Scientist: The target is a carrier domain-containing protein from Rothia: MSAFETLRPIMEKYIVEPDSLQIAFDEPTTDLFSLGMDSMGAFALLDDLAAEGAVVEFTELVENPTVEFIASRLG

The starting antibody Fv, numbered sequentially along each chain, is: VH: QVQLQQSGPELVRPGASVKISCKASGYTFTLHFMNWVKQRPGQGLEWIGWIYPGSGSTKYNEKFKGKATLTVDKSSSTAFMQLSSLTSEDSAVYFCATETYEGFGYWGQGTTVTVSS VL: DIVMTQAAFSNPVTLGTSASISCRSSKSLPEYRGGSLLYWYLQRPGQSPQLLIYRTSDRFSGVPDRFSGSGSGTDFALRISRVEAEDVGVYYCGQESEAPYTFGTGTKLELK

This is the structural model for those sequences.
């Protein structure tokens, strides 16, 4: 399963608006906070990524809040 | 130790604006969301919104859009909230609070705004 | 918006006995690794709120173990065993699972 296929159902919890979710994957360098991801969503996302075997520190996520970055860590 | 020091009480007239400050210390200011909360006398807590100081991105409770404007000054590690077009409904104590994975763990001491005619 | 409902007053309690404070959400709060994003705060008179419990049941740093949280779905509770005078104040539940973040109206702990 590709990193995007793994990540899309995860990101649906954190970017509720369908158009914004589509932008997150169509333009994967887009800042996820500008697309509606909330502060608690960012913390909860780290737990979901750990469950998929990706260890991402919070500081790394907030410095690179993009699908491109997260997908690169799912490898 | 994390500390949030808010500016002092404000007595203002209806229709004016006020700007409240919240100076942070003891953590990396640009990497943590700053939240603002309103408490009217004898009433509960209302979430106003957050600002992410690293990018300046904001999110507002719809109830407070057009009323509150959140900004930061990264060089002084200070968050600001401006309240505009003040009415008696804006008389309250306003708190800033930092957010960690544990929730709103650190709160400022509160700033009392009194709007009197 | 998720409405958080609390009674305005607890049943009065005697020092050294237990108190229980209930919180109900208008919508089920999903769980995130060990609990819903449901929080408890205490506000003593003239003070800022202080965090007691996060993620339904986890105690914040420095909070005594006589405070415990429980619940799931729409029903949550804070239990205070061996109530002390310093526990007097207003207890708020809050949810941070979706914006706008919302709080209950607060429950005042009363001593007999």
């Amino acid at each position: 399963m590709s990193a995007f296929e793994t990540l899309r159902p995860i990101m649906e919890k954190y970017i509720v608006e369908p158009d914004s979710l589509q932008i997150a994957f169509d333009e994967p360098t887009t800042d996820l906070f500008s697309l509606g991801m909330d502060s608690m969503g960012a913390f909860a996302l780290l737990d979901d990524l750990a469950a998929e075997g990706a260890v991402v520190e919070f500081t790394e996520l907030v410095e690179n809040p993009t699908v491109e970055f997260i997908a690169s860590r799912l490898g | 130790q994390v500390q949030l020091q808010q500016s002092g009480p404000e007595l203002v007239r209806p229709g004016a604006s006020v700007k409240i400050s919240c100076k942070a210390s003891g953590y990396t200011f640009t990497l943590h969301f700053m939240n603002w909360v309103k408490q009217r006398p004898g009433q509960g807590l209302e979430w106003i919104g957050w600002i992410y100081p690293g990018s300046g991105s904001t999110k507002y409770n719809e109830k407070f859009k057009g009323k509150a404007t959140l900004t930061v000054d990264k060089s002084s590690s200070t968050a600001f909230m401006q309240l505009s077009s003040l009415t008696s409904e804006d008389s309250a104590v306003y708190f800033c609070a930092t957010e960690t994975y544990e929730g709103f763990g650190y709160w400022g001491q509160g700033t009392t705004v009194t709007v009197s005619s | 918006d998720i409405v958080m409902t609390q009674a305005a007053f607890s049943n009065p309690v005697t020092l050294g006995t237990s108190a229980s404070i209930s919180c109900r959400s208008s919508k089920s709060l999903p769980e995130y690794r060990g609990g819903s994003l449901l929080y408890w705060y205490l506000q003593r008179p003239g003070q800022s709120p202080q965090l007691l419990i996060y993620r339904t049941s986890d105690r914040f740093s420095g909070v005594p173990d006589r405070f415990s949280g429980s619940g799931s779905g729409t029903d949550f509770a804070l239990r205070i065993s061996r109530v002390e005078a310093e526990d007097v104040g207003v207890y708020y539940c809050g949810q941070e699972s979706e914006a706008p973040y919302t709080f209950g109206t607060g429950t005042k702990l009363e001593l007999k």

Colleague: Every structure and binding effect we discuss is a computed prediction, not a measurement.

Scientist: The first step is heavy-chain Phe33Trp in CDR-H1, where phenylalanine has no reliable contacts to go by. Is the variant worse at binding than the starting design?

Colleague: Yes, it's predicted to be worse. Neither version docks convincingly, so contacts can't say why. The start remains the running best.

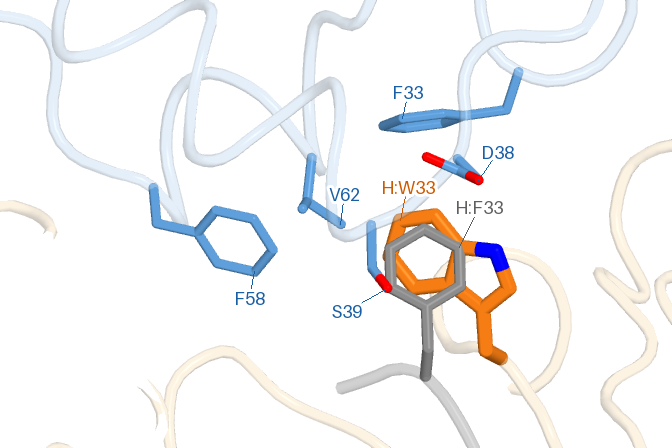
Heavy-chain Phe33Trp near target Phe33, Ser39 and Phe58, with the old side chain gray, the new one orange and target residues blue. Here and below, any dashes link polar atoms that lie close in one sampled model; the discussion ignores those that don't recur across predictions.

Scientist: Heavy-chain Glu99, in CDR-H3, has no known partner either. Does Glu99Gln compromise binding?

Colleague: No, it's a predicted improvement, and it stays. Gln99 hydrogen-bonds to target Ser39 and rests against Met40. The neutral amide probably avoids repulsion from nearby target Asp38.

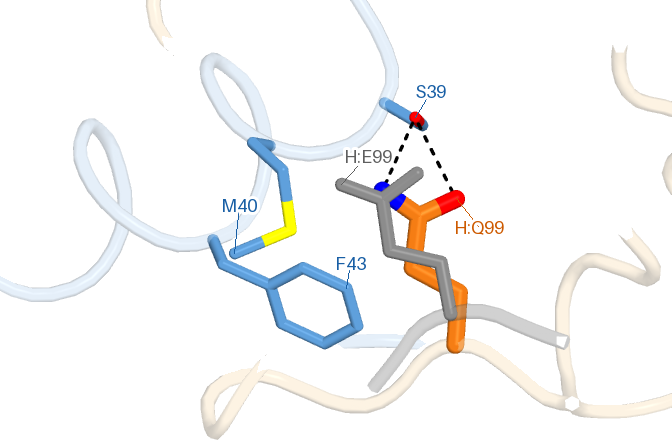
Heavy-chain Glu99Gln with target Ser39, Met40 and Phe43.

Scientist: Heavy-chain Phe33 now lies against target Ser39, Phe43, Phe58 and Val62, and light-chain Leu37, in CDR-L1, against target Met40. What consequence do heavy-chain Phe33Tyr and light-chain Leu37Trp have together?

Colleague: Predicted binding becomes much weaker, with no dependable docking. A buried hydroxyl or a crowding tryptophan could be responsible.

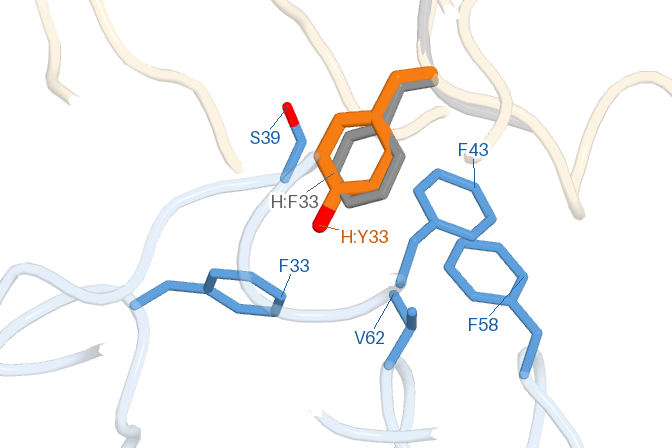
Heavy-chain Phe33Tyr overlaid on the earlier pose, with target Phe43, Phe58 and Val62.

Scientist: Next, heavy-chain Phe33Ser comes with light-chain Tyr32Ala, whose CDR-L1 tyrosine touches target Lys13, Tyr14 and Ala44. Is this variant worse than the running best?

Colleague: Yes, far worse in the prediction, and its placement becomes uncertain. Removing two rings plausibly strips away too much packing, though their shares can't be separated.

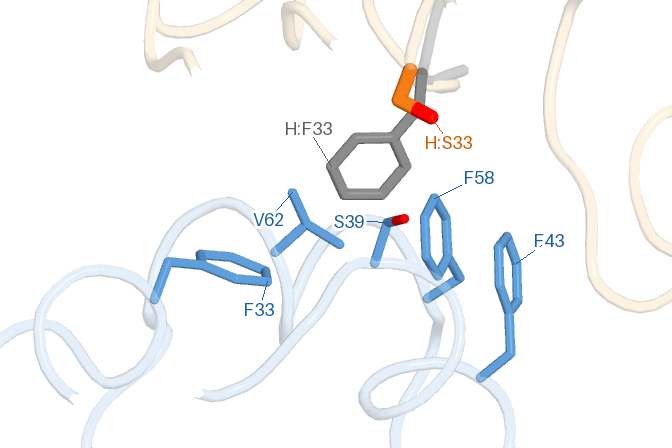
Heavy-chain Phe33Ser overlaid on the earlier pose, with target Phe43, Phe58 and Val62.

Scientist: Heavy-chain Trp50, in CDR-H2, contacts target Phe33 and hydrogen-bonds to target Ser39. Light-chain Tyr39, in CDR-L1, meets target Met40. Does heavy-chain Trp50Tyr with light-chain Tyr39Trp compromise binding?

Colleague: Yes, severely, the model suggests, leaving no trustworthy arrangement. Aromatic rings differ in size and hydrogen-bond geometry, and either swap might spoil the fit.

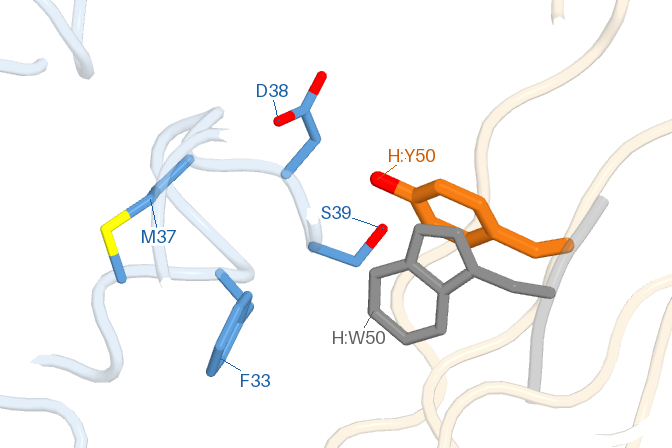
Heavy-chain Trp50Tyr with target Phe33, Asp38 and Ser39.

Scientist: What consequence does heavy-chain Phe33Trp have now that Gln99 is present and the phenylalanine sits among target Ser39, Phe43, Phe58 and Val62?

Colleague: Computed binding becomes much weaker, and the complex no longer settles clearly. The larger ring may not fit these surroundings.

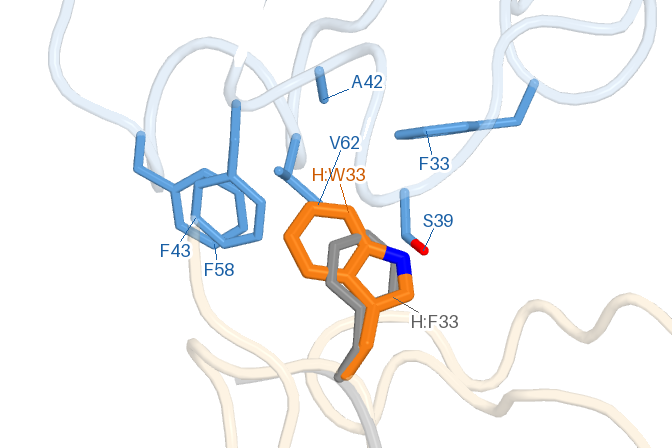
Heavy-chain Phe33Trp overlaid on the earlier pose, with target Ser39, Phe43, Phe58 and Val62.

Scientist: Heavy-chain Leu31, in CDR-H1, touches target Thr59, while light-chain Leu37 covers target Met40. Is the variant with heavy-chain Leu31Gly and light-chain Leu37Val worse?

Colleague: Yes, it's expected to bind less well. Gly31 only grazes target Phe58 and Thr59, and Val37 hardly reaches Met40. Other losses include light-chain Arg55's salt bridge to target Asp47. Shortening both leucines seems to loosen the interface.

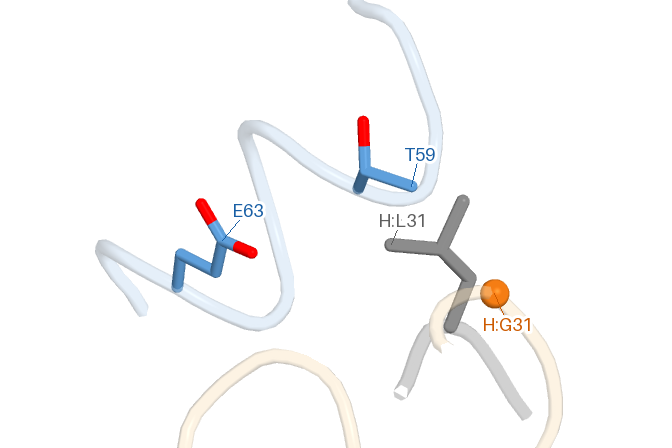
Heavy-chain Leu31Gly with target Thr59 and Glu63.

Scientist: Now heavy-chain Phe33Trp, at that same hydrophobic patch, is paired with heavy-chain Tyr52Phe, whose CDR-H2 tyrosine leans on target Val62. Does the pair compromise binding?

Colleague: No, it's a predicted improvement, and both changes carry forward. The binder shifts: Trp33 meets target Phe33, Asp38, Ser39, Phe58 and Val62, while Phe52 touches target Phe33 and Val62. Heavy-chain Trp50 trades target Ser39 for Asp38. Tryptophan alone fared badly, so losing the hydroxyl at 52 may let it settle, though Tyr52Phe isn't tested separately.

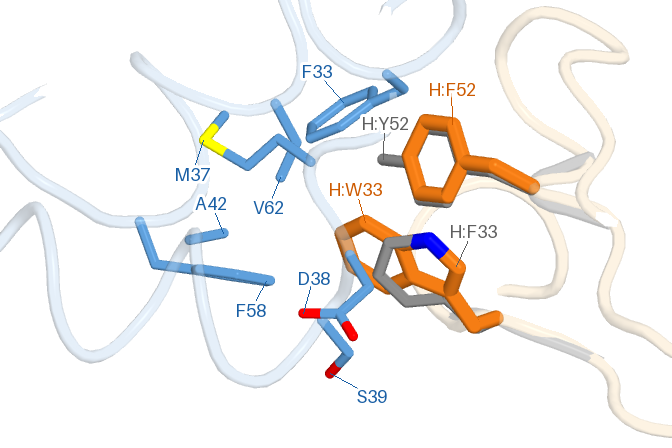
Heavy-chain Phe33Trp and Tyr52Phe, the old binder overlaid on the new pose, with target Phe33, Phe58 and Val62.

Scientist: Heavy-chain Tyr101, in CDR-H3, rests on target Met40 and Phe43. What consequence does Tyr101Glu have?

Colleague: Modelled binding becomes much weaker. Glu101 keeps target Phe43 but loses Met40, and a carboxylate is probably a poor cover for these nonpolar side chains.

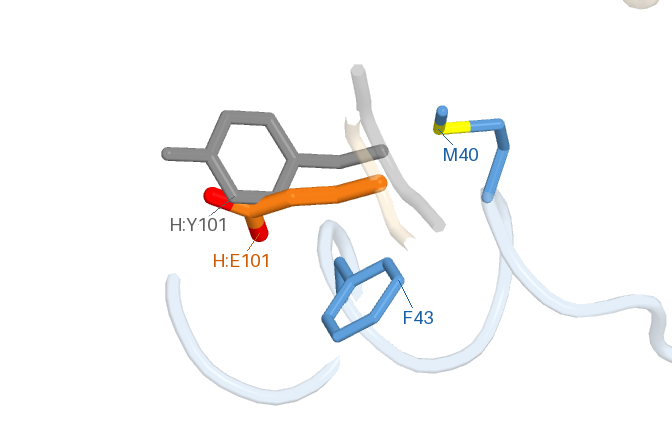
Heavy-chain Tyr101Glu with target Met40 and Phe43.

Scientist: Suppose heavy-chain Tyr101Glu comes with heavy-chain Ser55Lys, replacing a CDR-H2 serine that hydrogen-bonds to target Asp31. Is that worse than the running best?

Colleague: No, it's predicted to be better, and both are kept. Lys55 hydrogen-bonds to the backbone of target Glu63 and lies along Glu63 and Pro65. Glu101 again contacts only target Phe43. Since glutamate alone hurt, the lysine likely drives the gain, perhaps by bringing reach and positive charge to an acidic edge.

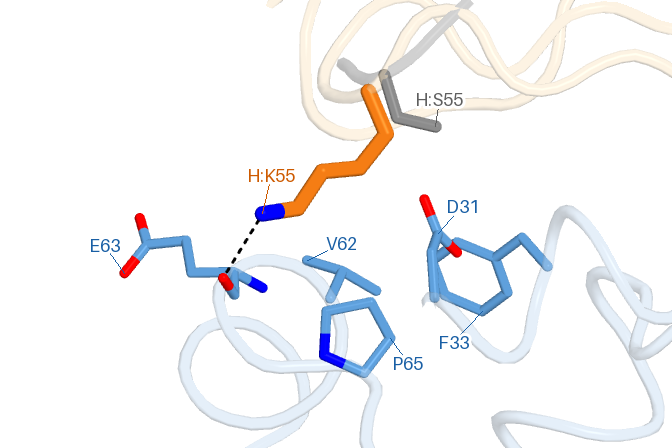
Heavy-chain Ser55Lys with target Asp31, Glu63 and Pro65.

Scientist: Heavy-chain Phe52 contacts target Phe33 and Val62, and light-chain Glu96, in CDR-L3, just brushes target Met40. Does heavy-chain Phe52Leu with light-chain Glu96Asp compromise binding?

Colleague: Yes, by the prediction it does. Leu52 keeps both partners and Asp96 sits more fully against target Met40, but heavy-chain Trp33 loses target Asp38 and Trp50 loses target Phe33. A flat ring may suit 52 better, though either change could be responsible.

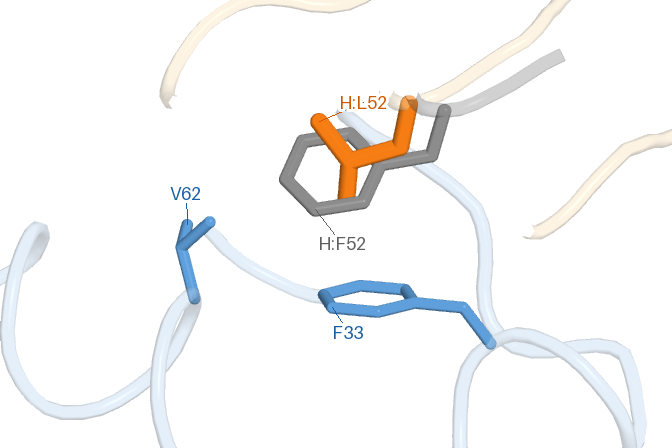
Heavy-chain Phe52Leu with target Phe33 and Val62.

Scientist: And what consequence does heavy-chain Phe52Arg have, at that same spot beside target Phe33 and Val62?

Colleague: Predicted binding becomes much weaker. Arg52 forms a salt bridge with target Asp31 and keeps target Phe33, but leaves Val62. The binder moves, and heavy-chain Trp33 and Trp50 both lose target Asp38. The charge pair apparently can't repay the disturbed packing.

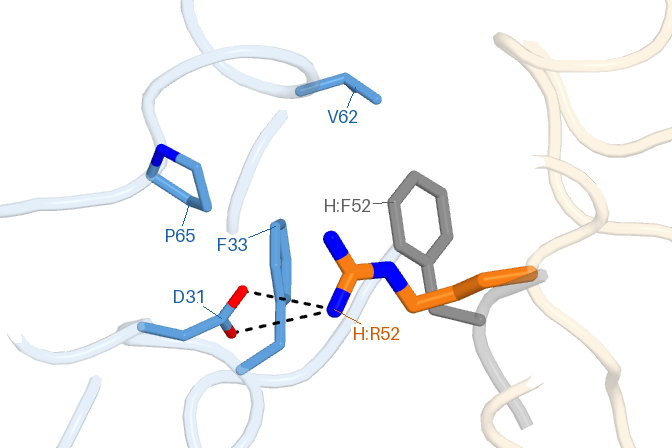
Heavy-chain Phe52Arg with target Asp31, Phe33 and Val62.

Scientist: Heavy-chain His32, in CDR-H1, has no lasting contact with the target. Is His32Tyr worse?

Colleague: No, it's computed to be better, and becomes the running best. Tyr32 reaches target Phe58, so the longer aromatic side chain probably extends the hydrophobic interface.

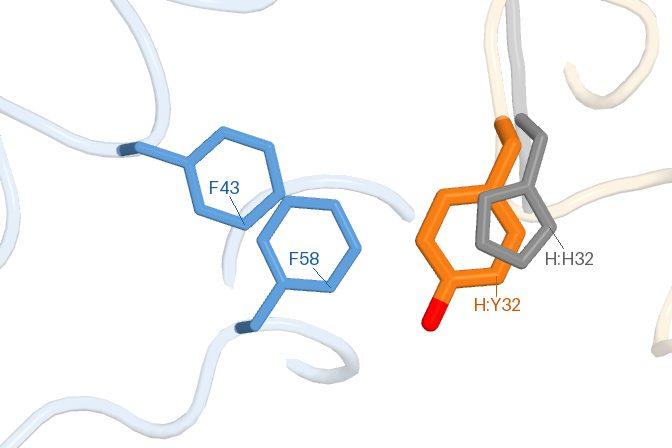
Heavy-chain His32Tyr with target Phe43 and Phe58.

Scientist: Light-chain Tyr32 now lies across target Met40, Phe43 and Ala44. Does Tyr32Arg compromise binding?

Colleague: Yes, heavily, according to the model. Arg32 merely skims target Lys13, Tyr14, Met40 and Gly41, and heavy-chain Tyr32 loses target Phe58. A flexible, charged side chain seems ill suited to this nonpolar helix face.

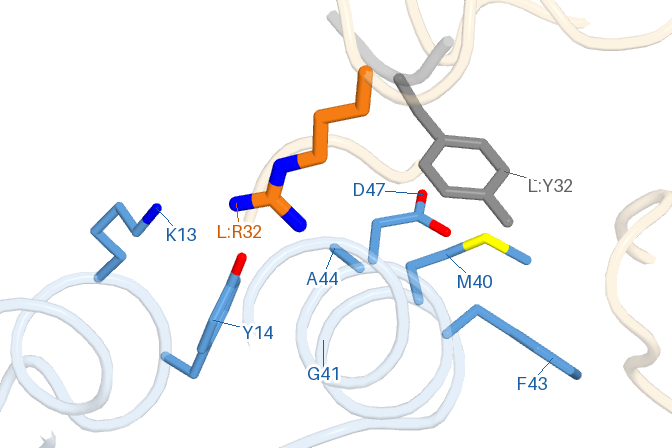
Light-chain Tyr32Arg with target Lys13, Tyr14, Met40, Phe43 and Ala44.

Scientist: What consequence does light-chain Tyr32His have on that same face?

Colleague: Expected binding again becomes much weaker. His32 holds only target Ala44. The smaller, more polar ring apparently can't span Met40 and Phe43 as well.

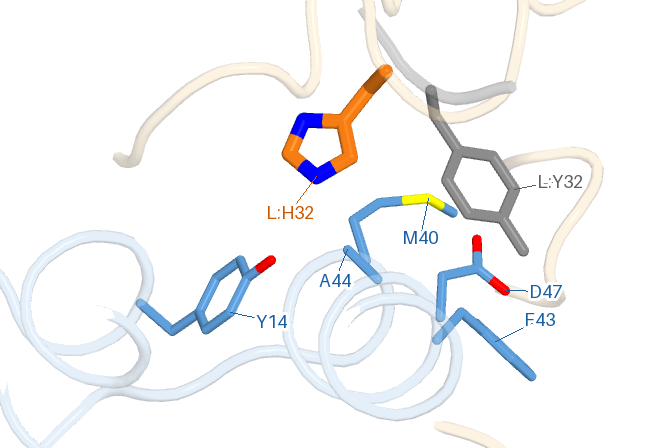
Light-chain Tyr32His with target Met40, Phe43 and Ala44.

Scientist: Next, heavy-chain Phe52Arg joins light-chain Glu96Ala. The old residues contact target Phe33 and Val62 and, faintly, Met40, respectively. Is this variant worse?

Colleague: Yes, it's predicted to be far worse. Ala96 nestles against target Met40 and Arg52 again pairs with target Asp31, but heavy-chain Lys55 loses target Glu63. Arginine's earlier result makes it the likelier cause.

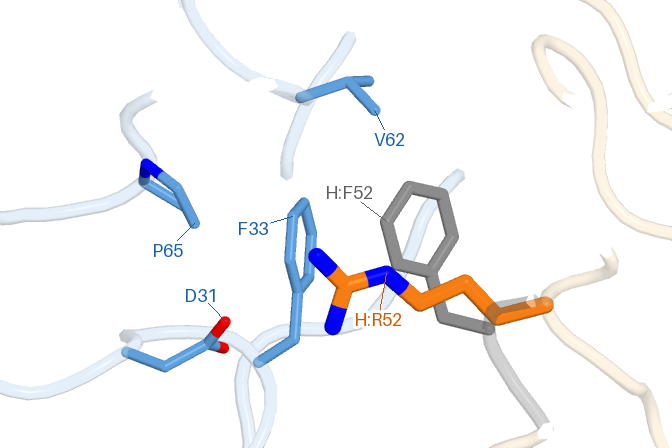
Heavy-chain Phe52Arg with target Asp31, Phe33, Val62 and Pro65.

Scientist: Does heavy-chain Phe52His, again beside target Phe33 and Val62, compromise binding?

Colleague: No, it's a modelled improvement, and it's kept. His52 touches only target Phe33. Heavy-chain Trp33 exchanges target Val62 for Ala42 and Phe58, and heavy-chain Leu31 picks up Val62. A compact ring may let its neighbours fit better. Still, heavy-chain Trp50 loses target Phe33 and Lys55 loses its backbone hydrogen bond, so contacts only partly explain the gain.

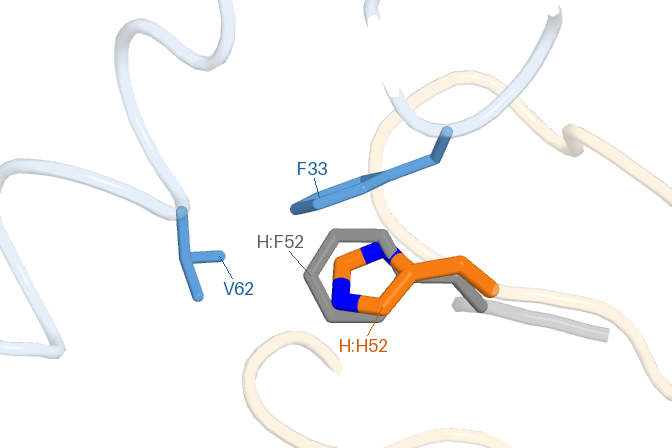
Heavy-chain Phe52His with target Phe33 and Val62.

Scientist: Heavy-chain Thr100, in CDR-H3, lightly touches target Ser39, Met40 and Phe43. What consequence does Thr100Gln have?

Colleague: Essentially none; predicted binding is about the same, so threonine stays. Gln100 only brushes target Ser39 and Phe43, suggesting that neither side chain contributes much.

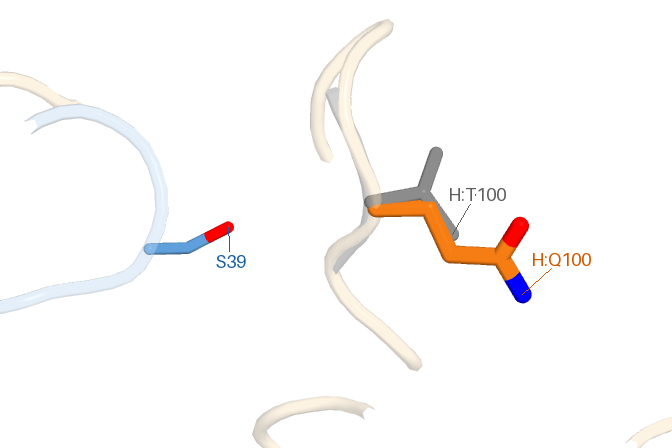
Heavy-chain Thr100Gln with target Ser39.

Scientist: Which design is best overall?

Colleague: The one carrying heavy-chain His32Tyr, Phe33Trp, Tyr52His, Ser55Lys, Glu99Gln and Tyr101Glu, with the light chain unchanged. It docks confidently and is predicted to bind far better than the start. Its sequence is: VH: QVQLQQSGPELVRPGASVKISCKASGYTFTLYWMNWVKQRPGQGLEWIGWIHPGKGSTKYNEKFKGKATLTVDKSSSTAFMQLSSLTSEDSAVYFCATQTEEGFGYWGQGTTVTVSS VL: DIVMTQAAFSNPVTLGTSASISCRSSKSLPEYRGGSLLYWYLQRPGQSPQLLIYRTSDRFSGVPDRFSGSGSGTDFALRISRVEAEDVGVYYCGQESEAPYTFGTGTKLELK

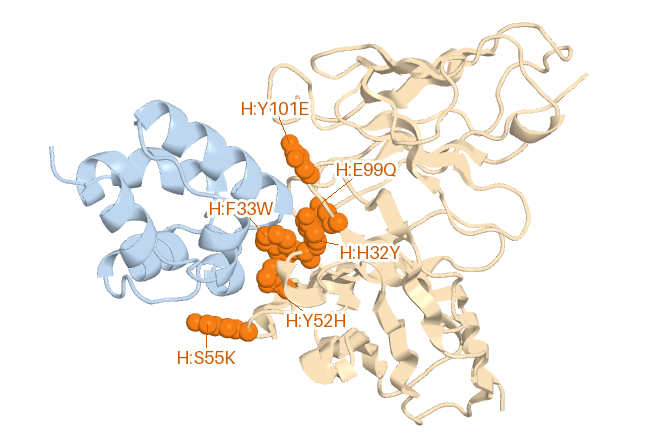
The final complex, with the target pale blue, the binder pale orange and side chains that differ from the start as orange spheres.

Scientist: So what does this target want from a binder?

Colleague: The predictions favor aromatic cover on two neighbouring patches. On one, heavy-chain Trp33 spans target Phe33, Asp38, Ser39, Ala42 and Phe58, flanked by heavy-chain Tyr32 on Phe58, Leu31 on Thr59 and Val62, and Trp50 on Met37 and Asp38. That tryptophan is favored only once heavy-chain Tyr52 is replaced, and a compact ring does best at 52. On the other patch, light-chain Tyr32 covers target Met40, Phe43 and Ala44, with light-chain Leu37 also on Met40.

Among polar residues, they favor neutral glutamine at heavy-chain 99 beside target Ser39, and lysine at heavy-chain 55, which ends up against target Asp31. Heavy-chain Ser57 hydrogen-bonds to target Asp31 and the Ser34 backbone, light-chain Tyr101 hydrogen-bonds to target Asp38, and light-chain Arg33 pairs with target Asp47, though none of these three is varied.

They disfavor arginine at heavy-chain 52, arginine or histidine at light-chain 32, and shortening both leucines together. Heavy-chain Glu101 is no model to copy, since it hurts alone and is carried along with Lys55. Above all, they favor a well-fitted interface over a new salt bridge that disturbs it.